User: Which surface does this 84-residue minibinder cover on 2-C-methyl-D-erythritol 4-phosphate cytidylyltransferase from Bacteroidales?

Target sequence: MTETTIYCIIVAAGTGTRFGSDLPKQFCDMNGKPVLMHTIDGLRKACRNVKIVLVLNKAHIDFWHELCAGHDFISPTEVTGGGTRWESVKNALSTITIPESGKSIIMVHDGARPVVDSQLVARIIEAARQSTGVIPVVPVSDSLRHLSPDGSSTPVDRSEFRAVQTPQAFDGKLLLDAYSLPYRHDFTDDASVMAAAGHDDITLVDGDPHNIKITLPDDIKIASLYIEK

Starting binder: MSEEEVREIVRRAFKRIRRIFKRIDKGDREEAEREIEEILKELEELKKKLSPGQAEYLRRMIRLFRSYAEGQFELYDLDKRRRR

The two are predicted to dock like this:
Amino acid sequence: MTETTIYCIIVAAGTGTRFGSDLPKQFCDMNGKPVLMHTIDGLRKACRNVKIVLVLNKAHIDFWHELCAGHDFISPTEVTGGGTRWESVKNALSTITIPESGKSIIMVHDGARPVVDSQLVARIIEAARQSTGVIPVVPVSDSLRHLSPDGSSTPVDRSEFRAVQTPQAFDGKLLLDAYSLPYRHDFTDDASVMAAAGHDDITLVDGDPHNIKITLPDDIKIASLYIEK
Amino acid sequence: MSEEEVREIVRRAFKRIRRIFKRIDKGDREEAEREIEEILKELEELKKKLSPGQAEYLRRMIRLFRSYAEGQFELYDLDKRRRR
């Protein structure tokens, strides 16, 4: 039996703009090194044989290399992102060659999610051996309102909803095939691209409440508590 | 000035900036801010002497270094506010 080949595309190509900021938060220090380095290290620890493709905004590549030099950090394979998340993932996929035999799994992960728990990754990979797509989810903790176009709202049963996280994992051959479709504006995530290609059987697994996405300065402090050494 | 010379100056400047933040817990926040501004001012003065292409590169790096430093100060200030 051939081994499963595992890839992870780390998406870090967004501008990340807040009012007045030119630098996304994944490049800020957390516990003495950039958030993005924690993300990469977490994936390498959780899956020793993972083949990582890092997608960066062209405007940040020189800065990223200075961060790497300053931390003696070995960057994974780099790819320049595009104008959309879809283009960024497609650019990364173009560098991946899937073996003709054996199972291949491609994970897609947000660079701004530095808390990468090994048991979470193990759950995702195990489910992906038997599924076309895997999404980690957590319960919705706040009450939800459904908005109508006229601005009115109604309550919903939040137990019927889940908050999605990354890494999300997909069959490698099917993901490559799905990304051969022309871009559509309703491609909001990789699962929507897979569904358009006819691969809409998604398995949900338990996520990790600590696996937060860093979008605000306070999120860095919160995430640092979960990575504590 | 060659492209490699400009890149080395930028690398050394960023190394100085990172050293300031490595020891900020032991130092004076106001002194760190003055040291950061001095480094950025040195780069601004260098930018005035460069070709248009090199000046544009340096302008981008100065903006990114400033954004980096602002983020680090923000995290420092949040940490100080949370201490008892």

Reply: It covers the target's helical face from Asp62 to Gly70, the stretch from Asp22 to Asp29, and a helical patch from Pro217 to Lys221, using its own first and third helices. All structures and outcomes here come from computational prediction, not measurement.

User: Binder Arg18 packs on target Gly70 and hydrogen-bonds to its backbone, while binder Arg82 forms a salt bridge with target Asp218. True or false: Arg18 to Lys with Arg82 to Leu would boost predicted affinity.

Reply: False; predicted affinity drops sharply, and the starting design remains the incumbent. No reliable binding pose emerges, so neither substitution can be singled out.

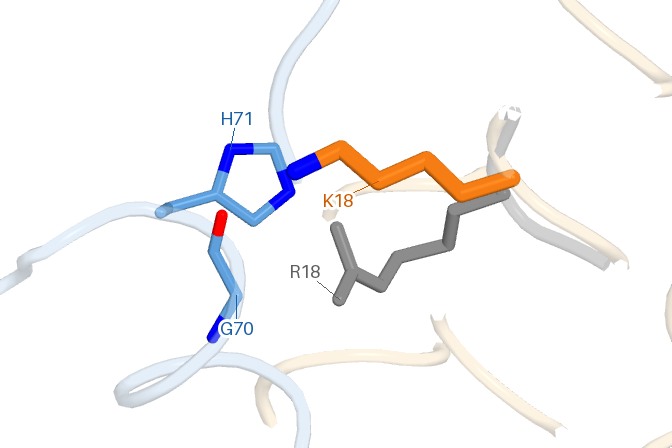
Arg18 to Lys near target Gly70 and His71, overlaid on the incumbent's pose, with the old side chain gray, the new one orange and target residues blue. In every panel, a dashed line is a polar contact in that particular model; a bond that most other predictions lack is treated as absent in the text.

User: Binder Arg63 pairs with target Asp22, and binder Glu74 rests on target Pro217. Arg63 to Tyr with Glu74 to Asp would impair recognition. True?

Reply: True, modelled recognition suffers. Tyr63 packs on target Ser21 and hydrogen-bonds to its backbone, while the shorter Asp74 makes no lasting contact. The gains, including some by binder Ser67 and Leu78, apparently cannot offset the lost salt bridge and packing.

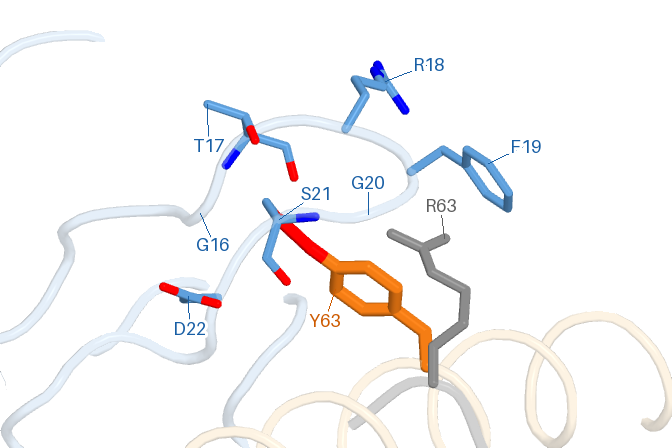
Arg63 to Tyr beside target Ser21 and Asp22.

User: Binder Met61 lies against target Asp62 and Phe63, and binder Leu78 against target Pro217. Is Met61 to Tyr with Leu78 to Gly worth synthesizing for tighter binding?

Reply: No, it is predicted to bind far worse, with no credible pose. Tyrosine may crowd the interface, while glycine removes packing and tends to destabilize helices; either could be responsible.

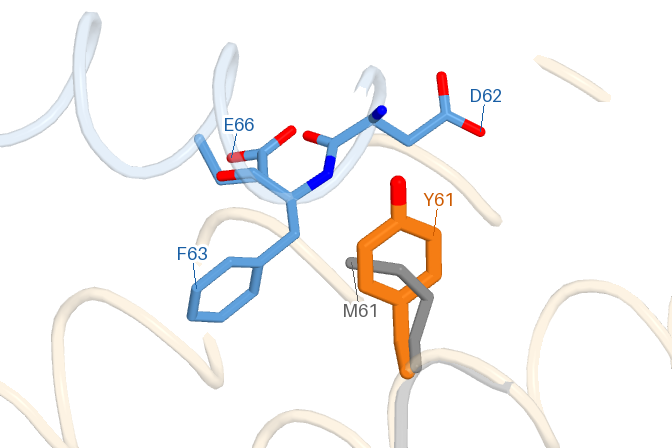
Met61 to Tyr near target Asp62, Phe63 and Glu66, overlaid on the incumbent's pose.

User: Binder Gly71, in the third helix, has no stable target contact. True or false: Gly71 to Met would raise affinity.

Reply: True, predicted affinity rises greatly, and this variant becomes the incumbent. Met71 reaches target Leu23, Lys25 and Cys28. Its flexible, nonpolar side chain probably fills space that glycine leaves empty, and methionine also suits a helix better.

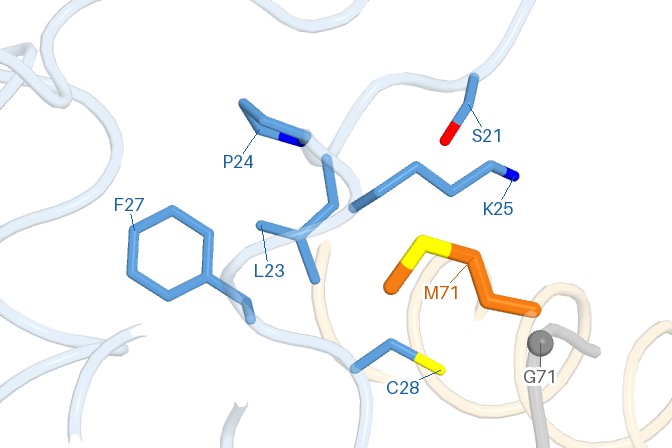
Gly71 to Met among target Leu23, Lys25 and Cys28.

User: Starting from those contacts, the binder's Met71 to Phe would impair recognition. True?

Reply: True, computed recognition is much poorer, so Met71 stays. Phe71 keeps target Cys28 but trades Leu23 and Lys25 for Pro217 and Ile220, and binder Gln72 loses its hydrogen bond to the target's Asp29 backbone. The rigid ring seems unable to settle where methionine does.

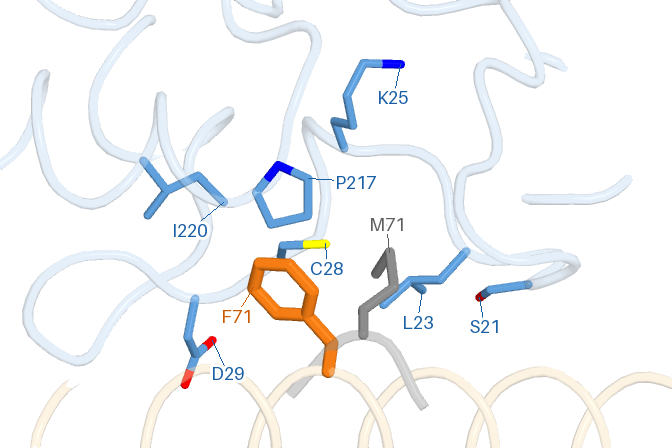
Met71 to Phe amid target Leu23, Cys28, Pro217 and Ile220.

User: Binder Arg82, near the chain's end, pairs with target Asp218. Is Arg82 to Ala worth making for tighter binding?

Reply: Probably not; predicted binding looks unchanged, and the incumbent stands. Ala82 makes no persistent contact, suggesting that this salt bridge adds little, perhaps because water competes for charges at the interface's edge.

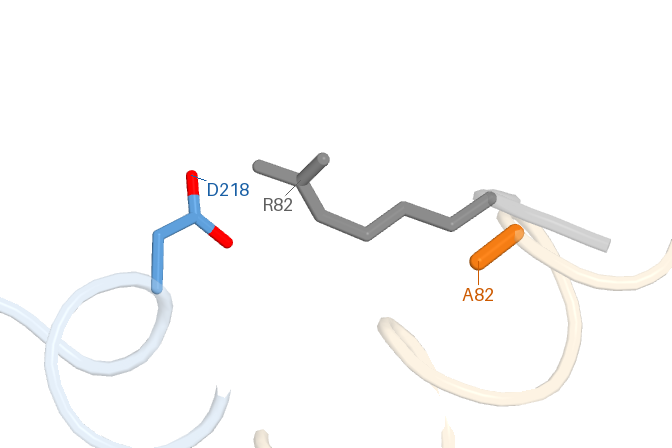
Arg82 to Ala near target Asp218.

User: In the first helix, binder Arg11 packs and forms a salt bridge with target Glu66, while binder Lys22 has no regular partner. True or false: Arg11 to His with Lys22 to Arg would boost affinity.

Reply: True, modelled affinity goes up, and both substitutions enter the incumbent. His11 hydrogen-bonds to target Glu66, and Arg22 still lacks a steady contact. A compact polar group may suit that glutamate, but the contacts neither explain the gain clearly nor divide the credit.

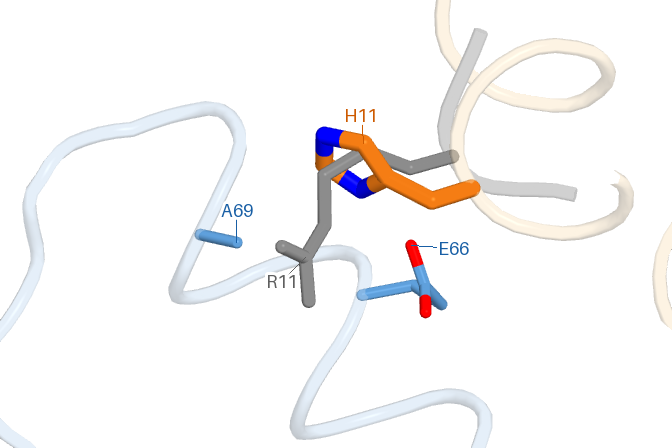
Arg11 to His beside target Glu66 and Ala69.

User: Binder Arg18 now touches target Gly70 and hydrogen-bonds to target His71. Binder Arg60 touches target Ala59 and pairs with target Asp62. Arg18 to Leu with Arg60 to His would impair recognition. True?

Reply: Not true; recognition is predicted to improve, making this the incumbent. Leu18 packs on target Gly70, and binder His60 packs on target Ala59 and hydrogen-bonds to its backbone. Binder Arg22 also gains a hydrogen bond to the target's Gly70 backbone. Shorter side chains may fit these small target residues more snugly, though neither substitution is tested alone.

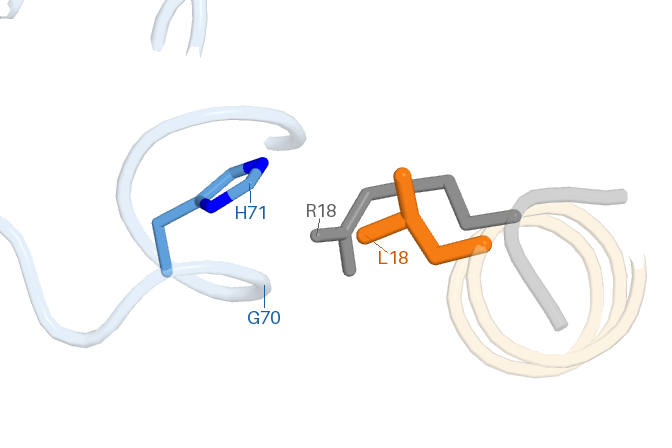
Arg18 to Leu beside target Gly70 and His71.

User: Binder Arg63 packs and pairs with target Asp22, and binder Leu64 sits against target Leu23 and Phe63. Is Arg63 to Gln with Leu64 to Lys worth synthesizing?

Reply: No, predicted binding is far weaker, and no dependable pose is found. Glutamine cannot form the salt bridge, and lysine would bring a charge into a nonpolar patch. Both could plausibly contribute.

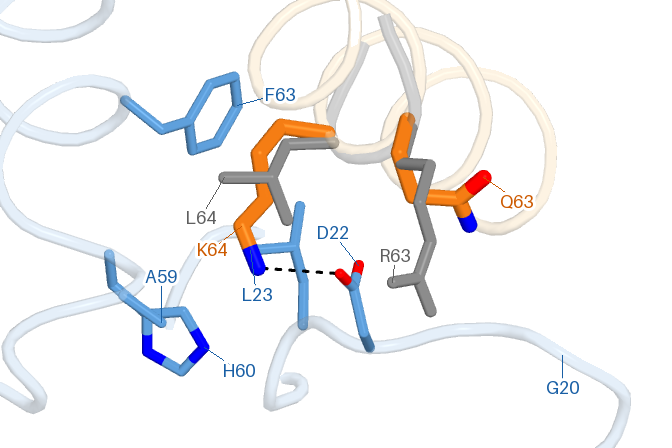
Arg63 to Gln and Leu64 to Lys near target Asp22, Leu23 and Phe63.

User: In the incumbent, binder Met61 touches target Asp62, and binder Leu78 touches target Pro217 and Asp218. True or false: Met61 to Ile with Leu78 to Phe would increase affinity.

Reply: False; computed affinity goes down. Ile61 adds contact with target Phe63, and Phe78 keeps leucine's partners, so lost packing is no obvious explanation. Binder Arg83 does come close to target Lys221, and those like charges may repel.

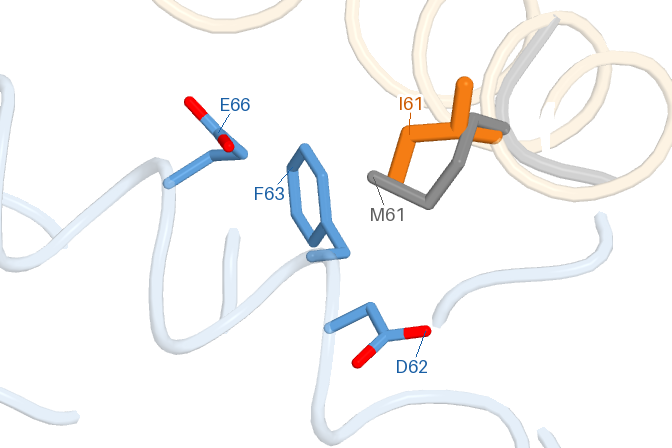
Met61 to Ile beside target Asp62, Phe63 and Glu66.

User: Binder Leu64 contacts target Leu23 and Phe63, while binder Met71 contacts target Leu23 and Cys28. Leu64 to Glu with Met71 to Arg would impair recognition. True?

Reply: True, predicted recognition is severely impaired, leaving no trustworthy pose. Both substitutions put charges beside target Leu23, where shedding their surrounding water is probably costly. Their separate effects are unknown.

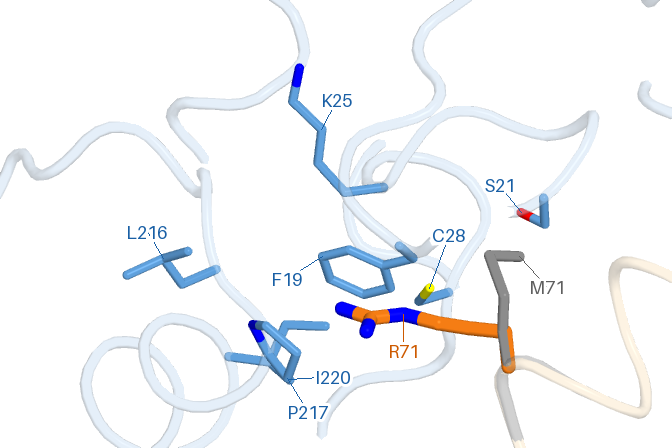
Met71 to Arg near target Lys25, Cys28 and Ile220, overlaid on the incumbent's pose.

User: Binder Lys80, late in the third helix, has no consistent target contact. Is Lys80 to Gln worth making for tighter binding?

Reply: Probably not; modelled binding is about the same, so Lys80 stays. Gln80 also finds no partner, which fits a position outside the interface.

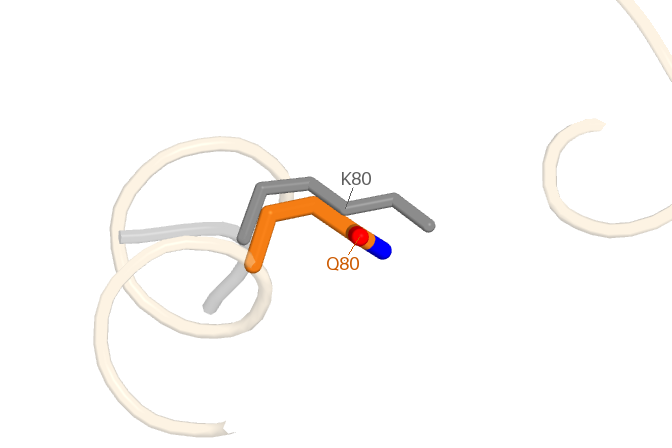
Lys80 to Gln, with no target residue close enough to draw.

User: Binder Leu75 nestles against target Cys28, Pro217 and Ile220, and binder Leu64 against target Leu23 and Phe63. True or false: Leu64 to Tyr with Leu75 to Phe would boost affinity.

Reply: False; predicted affinity falls steeply. Tyr64 keeps leucine's partners and extends to target Ala59 and His60, hydrogen-bonding to the Ala59 backbone. Meanwhile the binder's own His60 loses its hold on that alanine, and Phe75 retains only target Ile220. The larger rings appear to displace useful contacts.

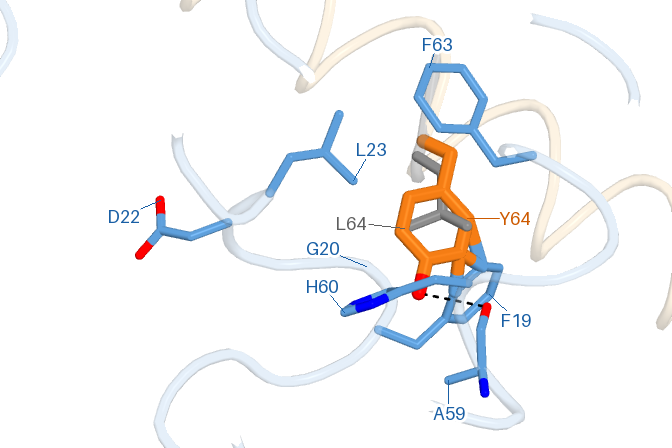
Leu64 to Tyr among target Leu23, Ala59, His60 and Phe63.

User: Binder His11 hydrogen-bonds to target Glu66, and binder Phe14 lies across target Phe63, Glu66 and Leu67. His11 to Phe with Phe14 to Asp would impair recognition. True?

Reply: True, computed recognition is far worse, with no convincing pose. Phenylalanine cannot supply histidine's hydrogen bond, while aspartate would replace broad nonpolar packing with a negative charge near target Glu66. Either might disrupt binding.

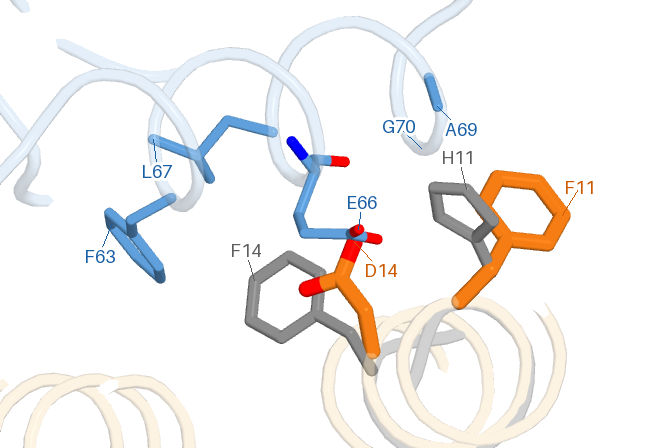
His11 to Phe and Phe14 to Asp near target Phe63, Glu66 and Leu67, overlaid on the incumbent's pose.

User: Binder Ser67 hydrogen-bonds to the target's Asp22 backbone and touches its Leu23. Binder Leu75 meets target Cys28, Pro217 and Ile220. Is Ser67 to Val with Leu75 to Ile worth synthesizing?

Reply: Probably not; predicted binding stays roughly level, and neither is kept. Val67 packs on target Asp22 and Leu23 without the hydrogen bond. Ile75 loses target Pro217, while binder Tyr68 gains target Leu67. These modest changes may be individually tolerated or may cancel out.

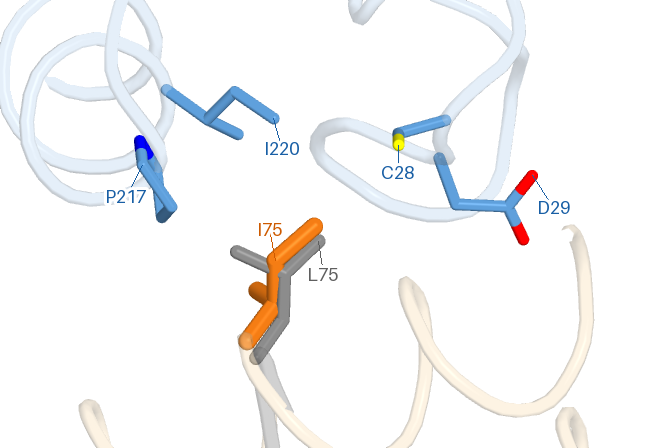
Leu75 to Ile near target Cys28, Pro217 and Ile220.

User: Binder Arg82 still pairs with target Asp218. True or false: Arg82 to Leu alone would boost affinity.

Reply: False; predicted affinity holds about steady, so the incumbent is retained. Leu82 leans on target Lys221, and binder Tyr68 picks up target Leu67. As with alanine, the salt bridge seems dispensable. That casts suspicion on Lys18 in the first variant, although the surrounding sequence has since changed.

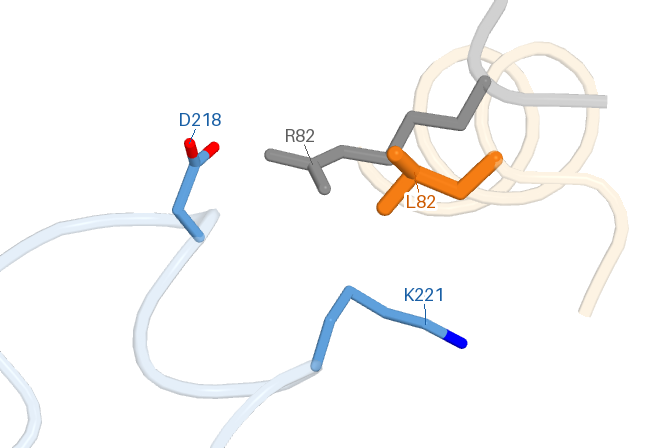
Arg82 to Leu near target Asp218 and Lys221.

User: Which design comes out best, and what does this target want from a binder?

Reply: The best carries Arg11 to His, Arg18 to Leu, Lys22 to Arg, Arg60 to His and Gly71 to Met. It is predicted to bind far better than the start, with a confidently modelled interface.

Final binder: MSEEEVREIVHRAFKRILRIFRRIDKGDREEAEREIEEILKELEELKKKLSPGQAEYLRHMIRLFRSYAEMQFELYDLDKRRRR

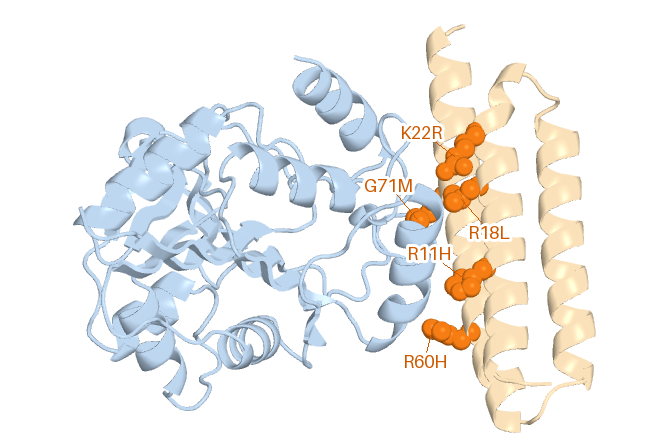
The whole final complex, with the target pale blue, the binder pale orange and side chains that differ from the start as orange spheres.

The predictions favor a well-fitted nonpolar center. The clearest evidence is for flexible methionine at binder position 71, against target Leu23 and Cys28. Paired substitutions also support keeping binder Phe14 and Leu64 on target Phe63, Met61 by target Asp62, and aliphatic side chains at binder positions 75 and 78 by target Pro217 and Ile220.

Around that center, the favored design has polar partners: binder His11 for target Glu66, Arg63 for target Asp22, and Tyr68 and Gln72 for target Asp29, though those last two are never varied. Binder His60 meets target Ala59, while binder Leu18 and Arg22 meet target Gly70. Binder positions 80 and 82 tolerate the changes tried.

The predictions argue against an aromatic ring at binder position 71 and, less directly, against charges at 14, 64 or 71 and larger rings at 61, 64, 75 or 78.